# Substitutions in a nanobody against a TusA family sulfurtransferase

The target is a TusA family sulfurtransferase from Phyllobacteriaceae. All structures and binding outcomes here are computer predictions, not measurements.

Target sequence: MKTLDLKGLKCPLPVLRLRRYLRDHAKIGEQIEVMTTDPMAQLDIPHFCNEFNQKLISSSVDKDGHVFIVEKLTDTTKDE

Starting nanobody: EVQLVESGGGLVQAGGSLRLSCVASGITSRILYWAWYRQPPGNERDWVATIAPFWTRYADSVKGRFTVSRDNAKNTLYLQMNSLEPEDTATYYCWDGFREIWGQGTLVTVSS

Structure prediction before any mutation:
């Protein structure tokens, strides 16, 4: 499972990095661990998954922040 | 085809105000993460402010003086800059986070 260590990054950087990884590297069905510390990631990551039809597998609290597991269900759609 | 175009820059005295605009064209869906950055002469591009679906944030150096807002009907992002200081002198750029595109910039010069 790929881990995106995005601790210390201020929003919106974590969600933008997740989208870039899903667009450029991830295969459909791949699960990605996303590690964050900015509290706004709790709004951005779930919203992104909903808007771009990806699966939010889990969302959990870690010592310093929030850890998400995301599954790529579809290619990320740009402005079409 | 998607373009961001900034305007409203100019020369202003310290303590003054300016309002910048950034017009988006060629898009079919609204910009979700829309931001202002600035590049002071001879320096790196620094983040200024972001407007997002559920939050708005500012760099500490501009909190209380700058306000970011948007008009979705006009596809326009605004930056209201009050109490300007010489340190605010920079080229100001708008940025679409998901499309990863930049505008051409608008120069703001604050004289002491």
């Amino acid at each position: 499972m790929k881990t995106l260590d995005l601790k210390g990054l201020k929003c919106p950087l974590p969600v933008l990095r997740l989208r870039r990884y899903l667009r450029d590297h991830a295969k459909i069905g791949e699960q990605i661990e996303v590690m964050t510390t900015d509290p706004m990631a709790q709004l951005d990551i779930p919203h992104f998954c909903n808007e771009f039809n990806q699966k939010l597998i889990s969302s959990s609290v870690d010592k310093d922040g929030h850890v998400f597991i995301v599954e790529k269900l579809t290619d990320t759609t740009k402005d079409e | 085809e998607v373009q961001l175009v900034e305007s409203g820059g100019g020369l202003v005295q310290a303590g003054g105000s300016l309002r910048l605009s950034c017009v988006a064209s060629g898009i079919t869906s609204r910009i979700l993460y829309w931001a202002w950055y600035r590049q002071p002469p001879g320096n790196e591009r620094d983040w200024v402010a972001t407007i997002a679906p559920f939050w708005t944030r500012y760099a500490d150096s501009v909190k209380g003086r700058f306000t970011v807002s948007r008009d979705n009907a006009k596809n326009t992002l605004y930056l209201q800059m009050n109490s300007l200081e010489p340190e605010d002198t920079a080229t100001y750029y708008c940025w679409d986070g998901f499309r990863e595109i930049w505008g051409q910039g608008t120069l703001v010069t604050v004289s002491s």

Numbering runs sequentially along each chain, without an antibody scheme. The nanobody initially sits against two helical stretches of the target and the loop carrying Cys11 and Pro12. Binder Tyr33 (CDR1) and Trp55 (CDR2) hydrogen-bond to target Asp44. In CDR3, Phe98 covers a hydrophobic patch, while Glu100 pairs with target Arg19, Arg20 and Arg23.

Each variant is compared with its parent, the best design so far.

## W55N and F98L

Problem: Categorise W55N with F98L as predicted to enhance, reduce or preserve affinity.

Solution: Predicted affinity is about the same, so the parent stays. Asn55 loses tryptophan's contacts with target Cys11, Pro12 and Asp44, keeping Met40. Leu98 holds target Leu16, Arg19 and Phe52 but releases Val15 and Phe48. New contacts from binder Leu32 and Phe54 may compensate.

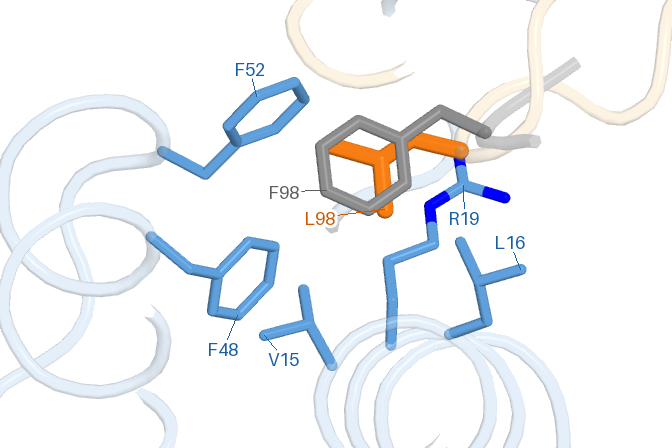
F98L, old side chain gray and new orange, with target Val15, Leu16, Arg19, Phe48 and Phe52 in blue. Only one of the repeated predictions is pictured each time, with dashes for its possible hydrogen bonds; a bond that most other predictions lack is treated as absent in the text.

## I27L, G97L and R99Y

Problem: Are I27L, G97L and R99Y together favourable for predicted binding?

Solution: No, unfavourable, and the variant cannot be placed reliably. In the parent, Ile27 (CDR1) has no steady contact and Gly97 (CDR3) only grazes the target. Tyrosine cannot reproduce binder Arg99's salt bridge to target Asp79, one possible cost.

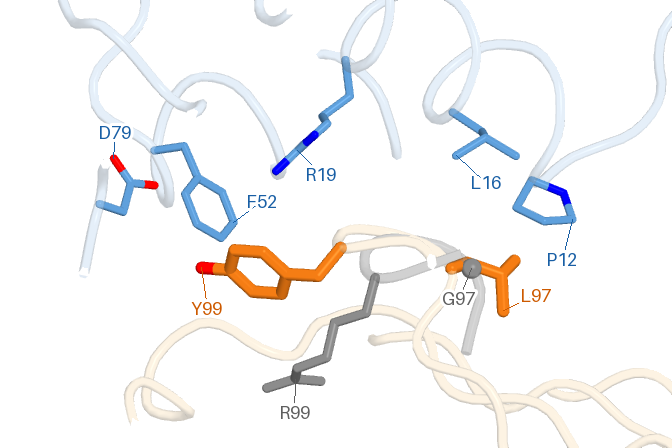
R99Y and G97L with target Pro12, Leu16, Arg19, Phe52 and Asp79.

## R57W and W95Y

Problem: Do R57W and W95Y improve predicted binding?

Solution: No, they make it far worse, leaving the binding mode uncertain. Tryptophan at CDR2 position 57 removes the charge that pairs with target Asp38, and tyrosine shrinks the CDR3 ring touching target Leu16. Either could matter.

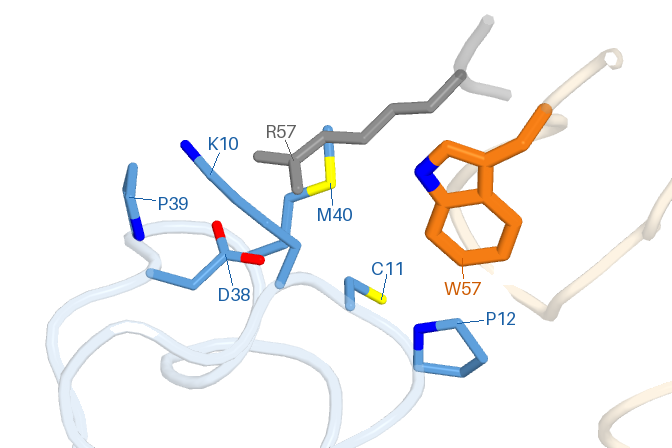
R57W with target Cys11, Pro12, Asp38 and Met40.

## W55N, G97I and F98L

Problem: With W55N, G97I and F98L, is the modelled binder stronger or weaker?

Solution: Stronger, and this becomes the parent. Only G97I separates it from the first variant, so isoleucine earns the credit in this background. It rests against target Pro12, plausibly filling space that glycine leaves empty. Leu98 now reaches target Val15, Leu16, Phe48 and Phe52, while Asn55 only brushes Cys11.

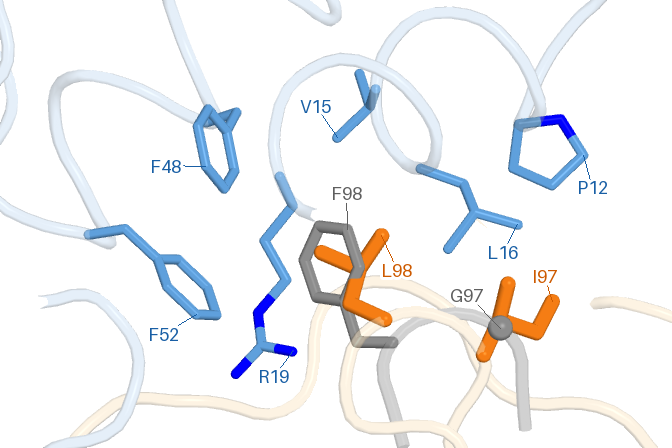
F98L and G97I with target Pro12, Val15, Leu16, Phe48 and Phe52.

## Y33R and I97W

Problem: Assess whether Y33R with I97W damages predicted binding.

Solution: It does, severely, and no dependable pose emerges. Binder Tyr33 and Ile97 both meet target Pro12 in the parent. Arginine might pair with target Asp44, but a charge and a bulky tryptophan may fit poorly beside Pro12 and Val15.

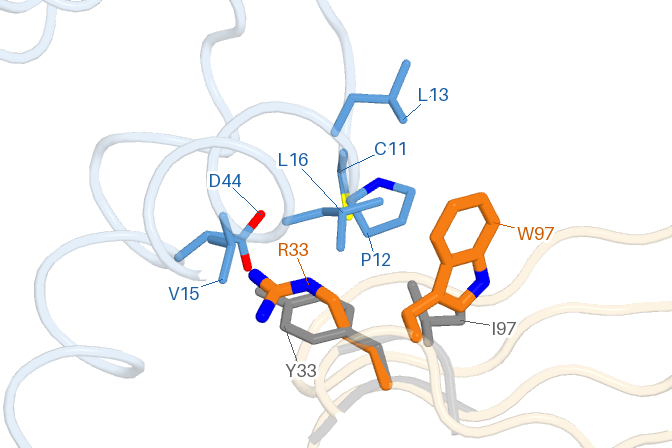
Y33R and I97W laid onto the parent's pose, with target Pro12, Val15 and Asp44.

## I27L and A52G

Problem: Is the I27L, A52G variant predicted to be the better binder?

Solution: Yes, and both substitutions carry forward. Ile27 (CDR1) and Ala52 (CDR2) only skim target Asp79 and Cys11, respectively, and their replacements make no lasting contact. Backbone hydrogen bonds from binder Thr28 and Ser29 to Asp79 also disappear. The contacts do not explain this gain.

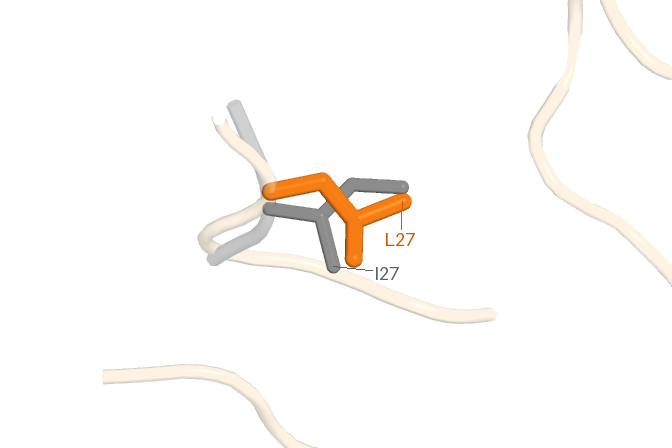
I27L, with no target residue close enough to draw.

## R57G and R99Y

Problem: Classify the predicted effect of R57G with R99Y on affinity.

Solution: Strongly affinity-reducing. Gly57 gives up light contacts with target Cys11 and Pro12. Tyr99 lies against target Arg19 and Phe52, removing a like-charge encounter with Arg19 but also the Asp79 salt bridge. Binder Thr28 loses its hydrogen bond to Asp79 too, so a looser hold on the target's tail may contribute.

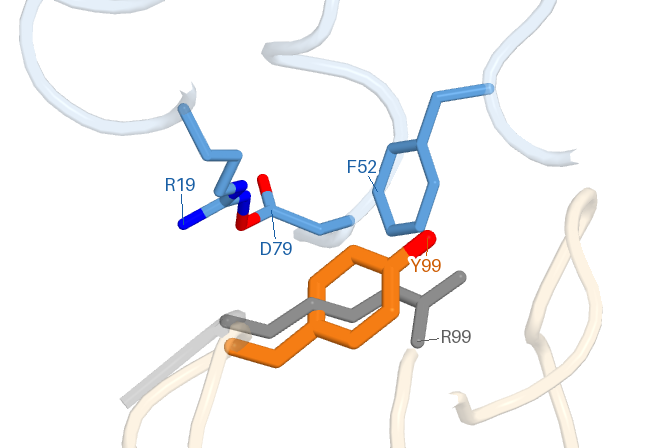
R99Y with target Arg19, Phe52 and Asp79.

## S29D and E100Y

Problem: Could you say whether S29D with E100Y favours predicted binding?

Solution: No, it is highly unfavourable, and the placement is unreliable. Binder Ser29 hydrogen-bonds to the backbone of target Glu51, whose charge could repel aspartate. Tyr100 cannot keep glutamate's salt bridges to target Arg20 and Arg23. Both substitutions plausibly worsen the charge match.

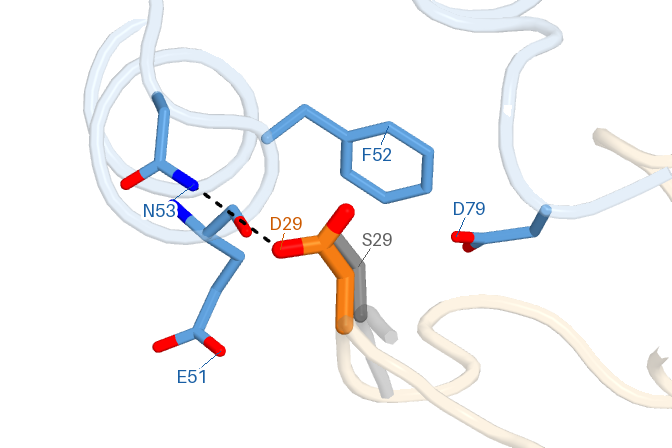
S29D with target Glu51, Phe52, Asn53 and Asp79.

## R30E, Y33F and F54L

Problem: Do R30E, Y33F and F54L improve predicted binding?

Solution: No, it becomes far worse, with no trustworthy pose. Glu30 (CDR1) brings negative charge to a position touching target Glu51. Phe33 lacks the hydroxyl for bonding to target Asp44, and Leu54 (CDR2) replaces a ring lying against target Met40, Leu43 and His47. Their effects cannot be separated.

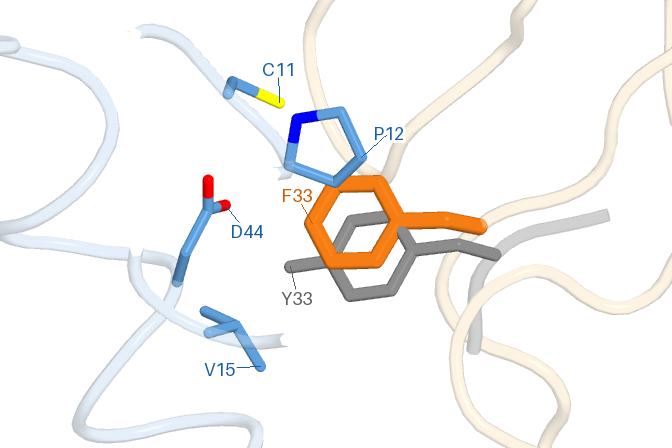
Y33F with target Cys11, Pro12, Val15 and Asp44.

## L32I and F54G

Problem: Would L32I with F54G give a stronger or weaker predicted binder?

Solution: Much weaker. Ile32 (CDR1) keeps leucine's partners, target His47, Phe48, Glu51 and Phe52. Gly54 abandons target Leu43 and His47 and scarcely reaches Met40, making the missing ring the likelier cause. Binder Leu98 also loses target Phe48.

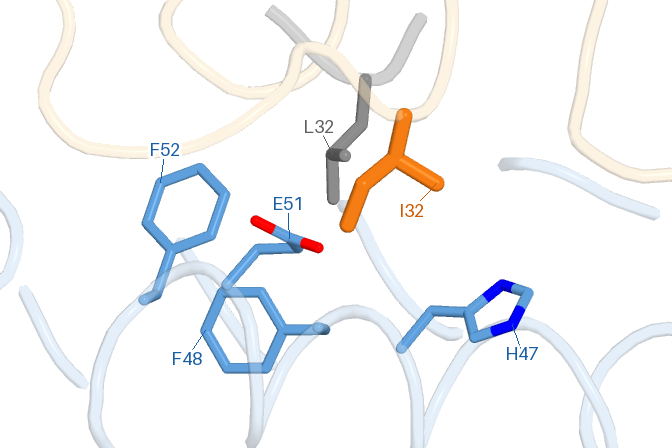
L32I with target His47, Phe48, Glu51 and Phe52.

## N55Y and E100L

Problem: Assess whether N55Y with E100L damages predicted binding.

Solution: It does, badly. Tyr55 settles against target Cys11, Met40 and Asp44, hydrogen-bonding to the last, and binder Arg57 regains its bridge to target Asp38. Leu100, however, forfeits the salt bridges to target Arg20 and Arg23. That loss probably outweighs the additions.

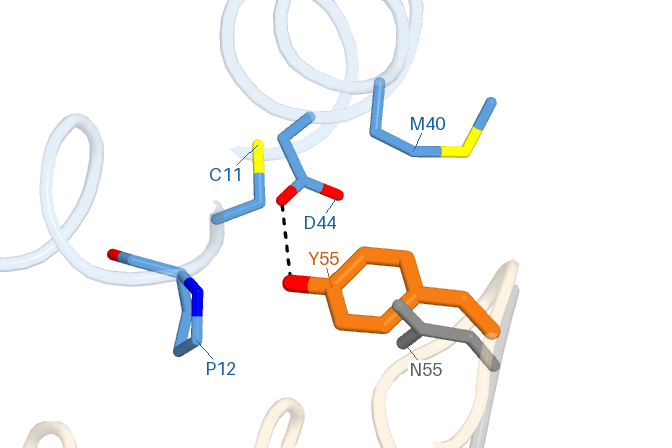
N55Y with target Cys11, Pro12, Met40 and Asp44.

## Y33K, P53A and R99Y

Problem: Is the Y33K, P53A, R99Y variant predicted to bind better?

Solution: No, far worse, and its position is uncertain. Lys33 replaces a ring beside target Pro12 and Val15 with a charged chain. Ala53 (CDR2) removes a rigid proline touching target His47, and Tyr99 again cannot form the salt bridge to target Asp79. Any of these may contribute.

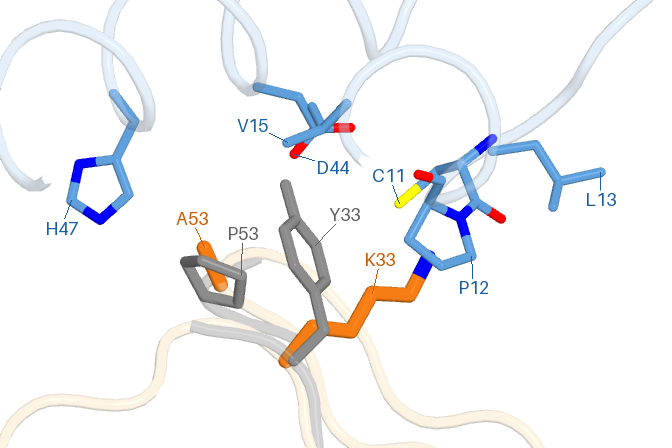
Y33K and P53A laid onto the parent's pose, with target Pro12, Val15, Asp44 and His47.

## F54R and R99G

Problem: Categorise F54R with R99G by its predicted effect on affinity.

Solution: Sharply affinity-reducing, with no reliable complex. Arg54 offers charge where phenylalanine meets the nonpolar target residues Met40 and Leu43. Gly99 removes the side chain contacting target Phe52 and Asp79. Two footholds are probably disturbed at once.

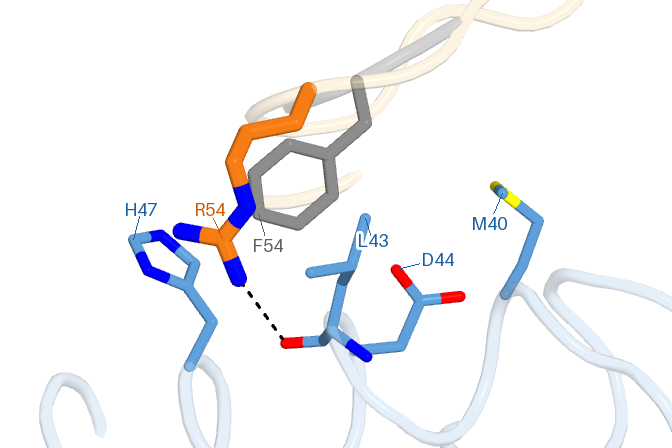
F54R with target Met40, Leu43, Asp44 and His47.

## T28K and Y33F

Problem: Is T28K with Y33F favourable for predicted binding?

Solution: Yes, and this becomes the parent. Lys28 (CDR1) trades threonine's hydrogen bond to target Asp79 for contact with Glu80, an acidic neighbour suited to lysine. Binder Arg99 also shifts from Asp79 to Glu80. Phe33 loses the hydrogen bond to target Asp44 but keeps its packing and adds Cys11. Neither substitution is isolated, though the hydroxyl is evidently dispensable here.

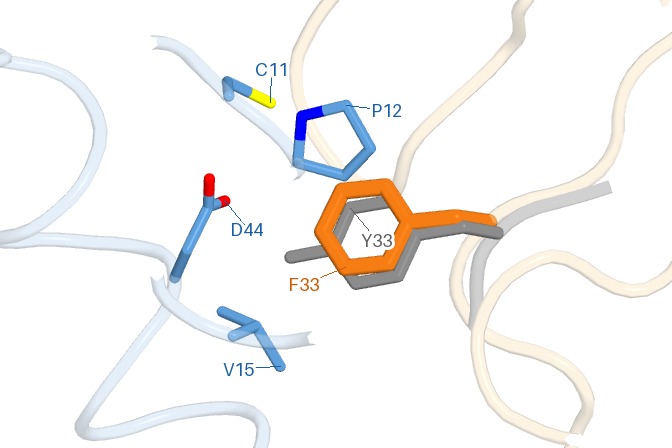
Y33F with target Cys11, Pro12, Val15 and Asp44.

## F54I and L98K

Problem: Do F54I and L98K improve predicted binding?

Solution: No, they make it far worse, and the pose is unresolved. Lys98 puts charge where leucine nestles among target Val15, Leu16, Phe48 and Phe52, likely a costly burial. Ile54 stays hydrophobic but may not cover target Met40, Leu43 and His47 as a ring does.

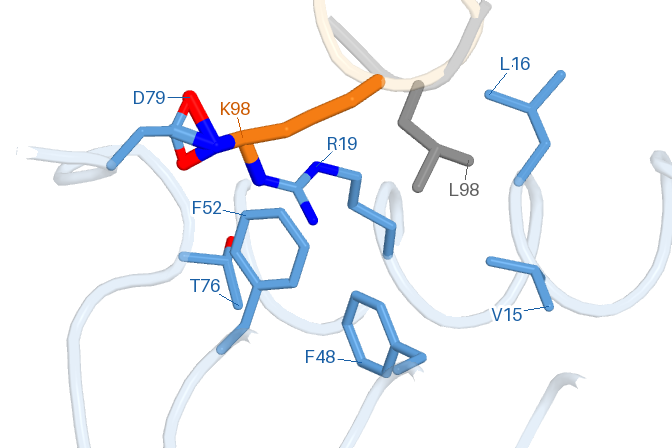
L98K with target Val15, Leu16, Arg19, Phe48 and Phe52.

## F54L and E100L

Problem: Would F54L with E100L make the modelled binder stronger or weaker?

Solution: Much weaker, without a convincing placement. Leu54 removes the ring beside target His47, and Leu100 cannot bridge to target Arg20 and Arg23. Both also occur in earlier losing variants, though never alone.

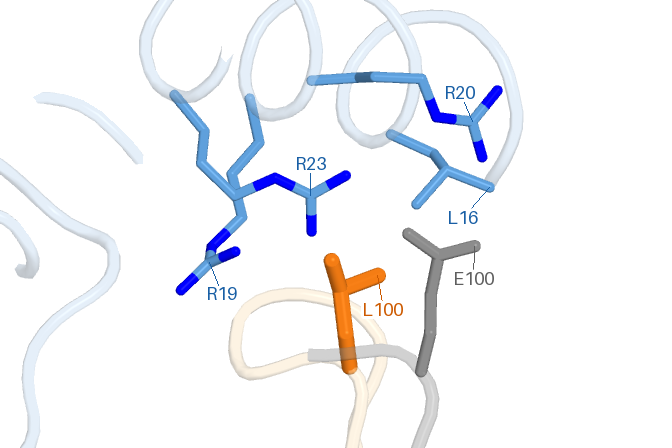
E100L with target Leu16, Arg19, Arg20 and Arg23.

## The resulting design

The best design is the T28K, Y33F variant, which also carries I27L, A52G, W55N, G97I and F98L. It is predicted to bind far better than the start, with a confidently modelled interface.

Final sequence: EVQLVESGGGLVQAGGSLRLSCVASGLKSRILFWAWYRQPPGNERDWVATIGPFNTRYADSVKGRFTVSRDNAKNTLYLQMNSLEPEDTATYYCWDILREIWGQGTLVTVSS

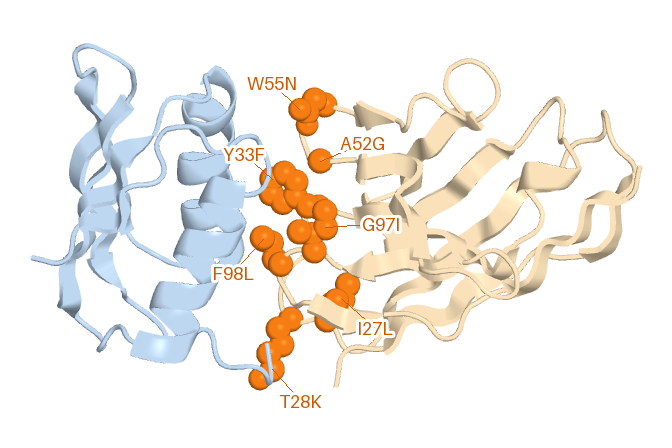
The final complex, target pale blue and binder pale orange, with side chains that differ from the start as orange spheres.

## What the target wants

The predictions favour a hydrophobic centre. Binder Leu98 covers target Val15, Leu16, Phe48 and Phe52, while Leu32 meets His47, Phe48, Glu51 and Phe52. Ile97 against target Pro12 is the one isolated gain. Position 33 suits an aromatic ring, with or without a hydroxyl, and position 54 appears to want phenylalanine against target Met40, Leu43 and His47. Position 55 need not be large.

At the rim, they favour matched charges: binder Glu100 facing target Arg20 and Arg23, and Lys28 and Arg99 near the acidic tail. Binder Ser29 and Arg30 hydrogen-bond with target Glu51, and Arg57 with the backbone of target Cys11.

They argue against charge at binder positions 33, 54 and 98, acids near target Glu51, and replacing binder Phe54, Arg57, Arg99 or Glu100. These cautions are inferences, because every such variant carries other substitutions too.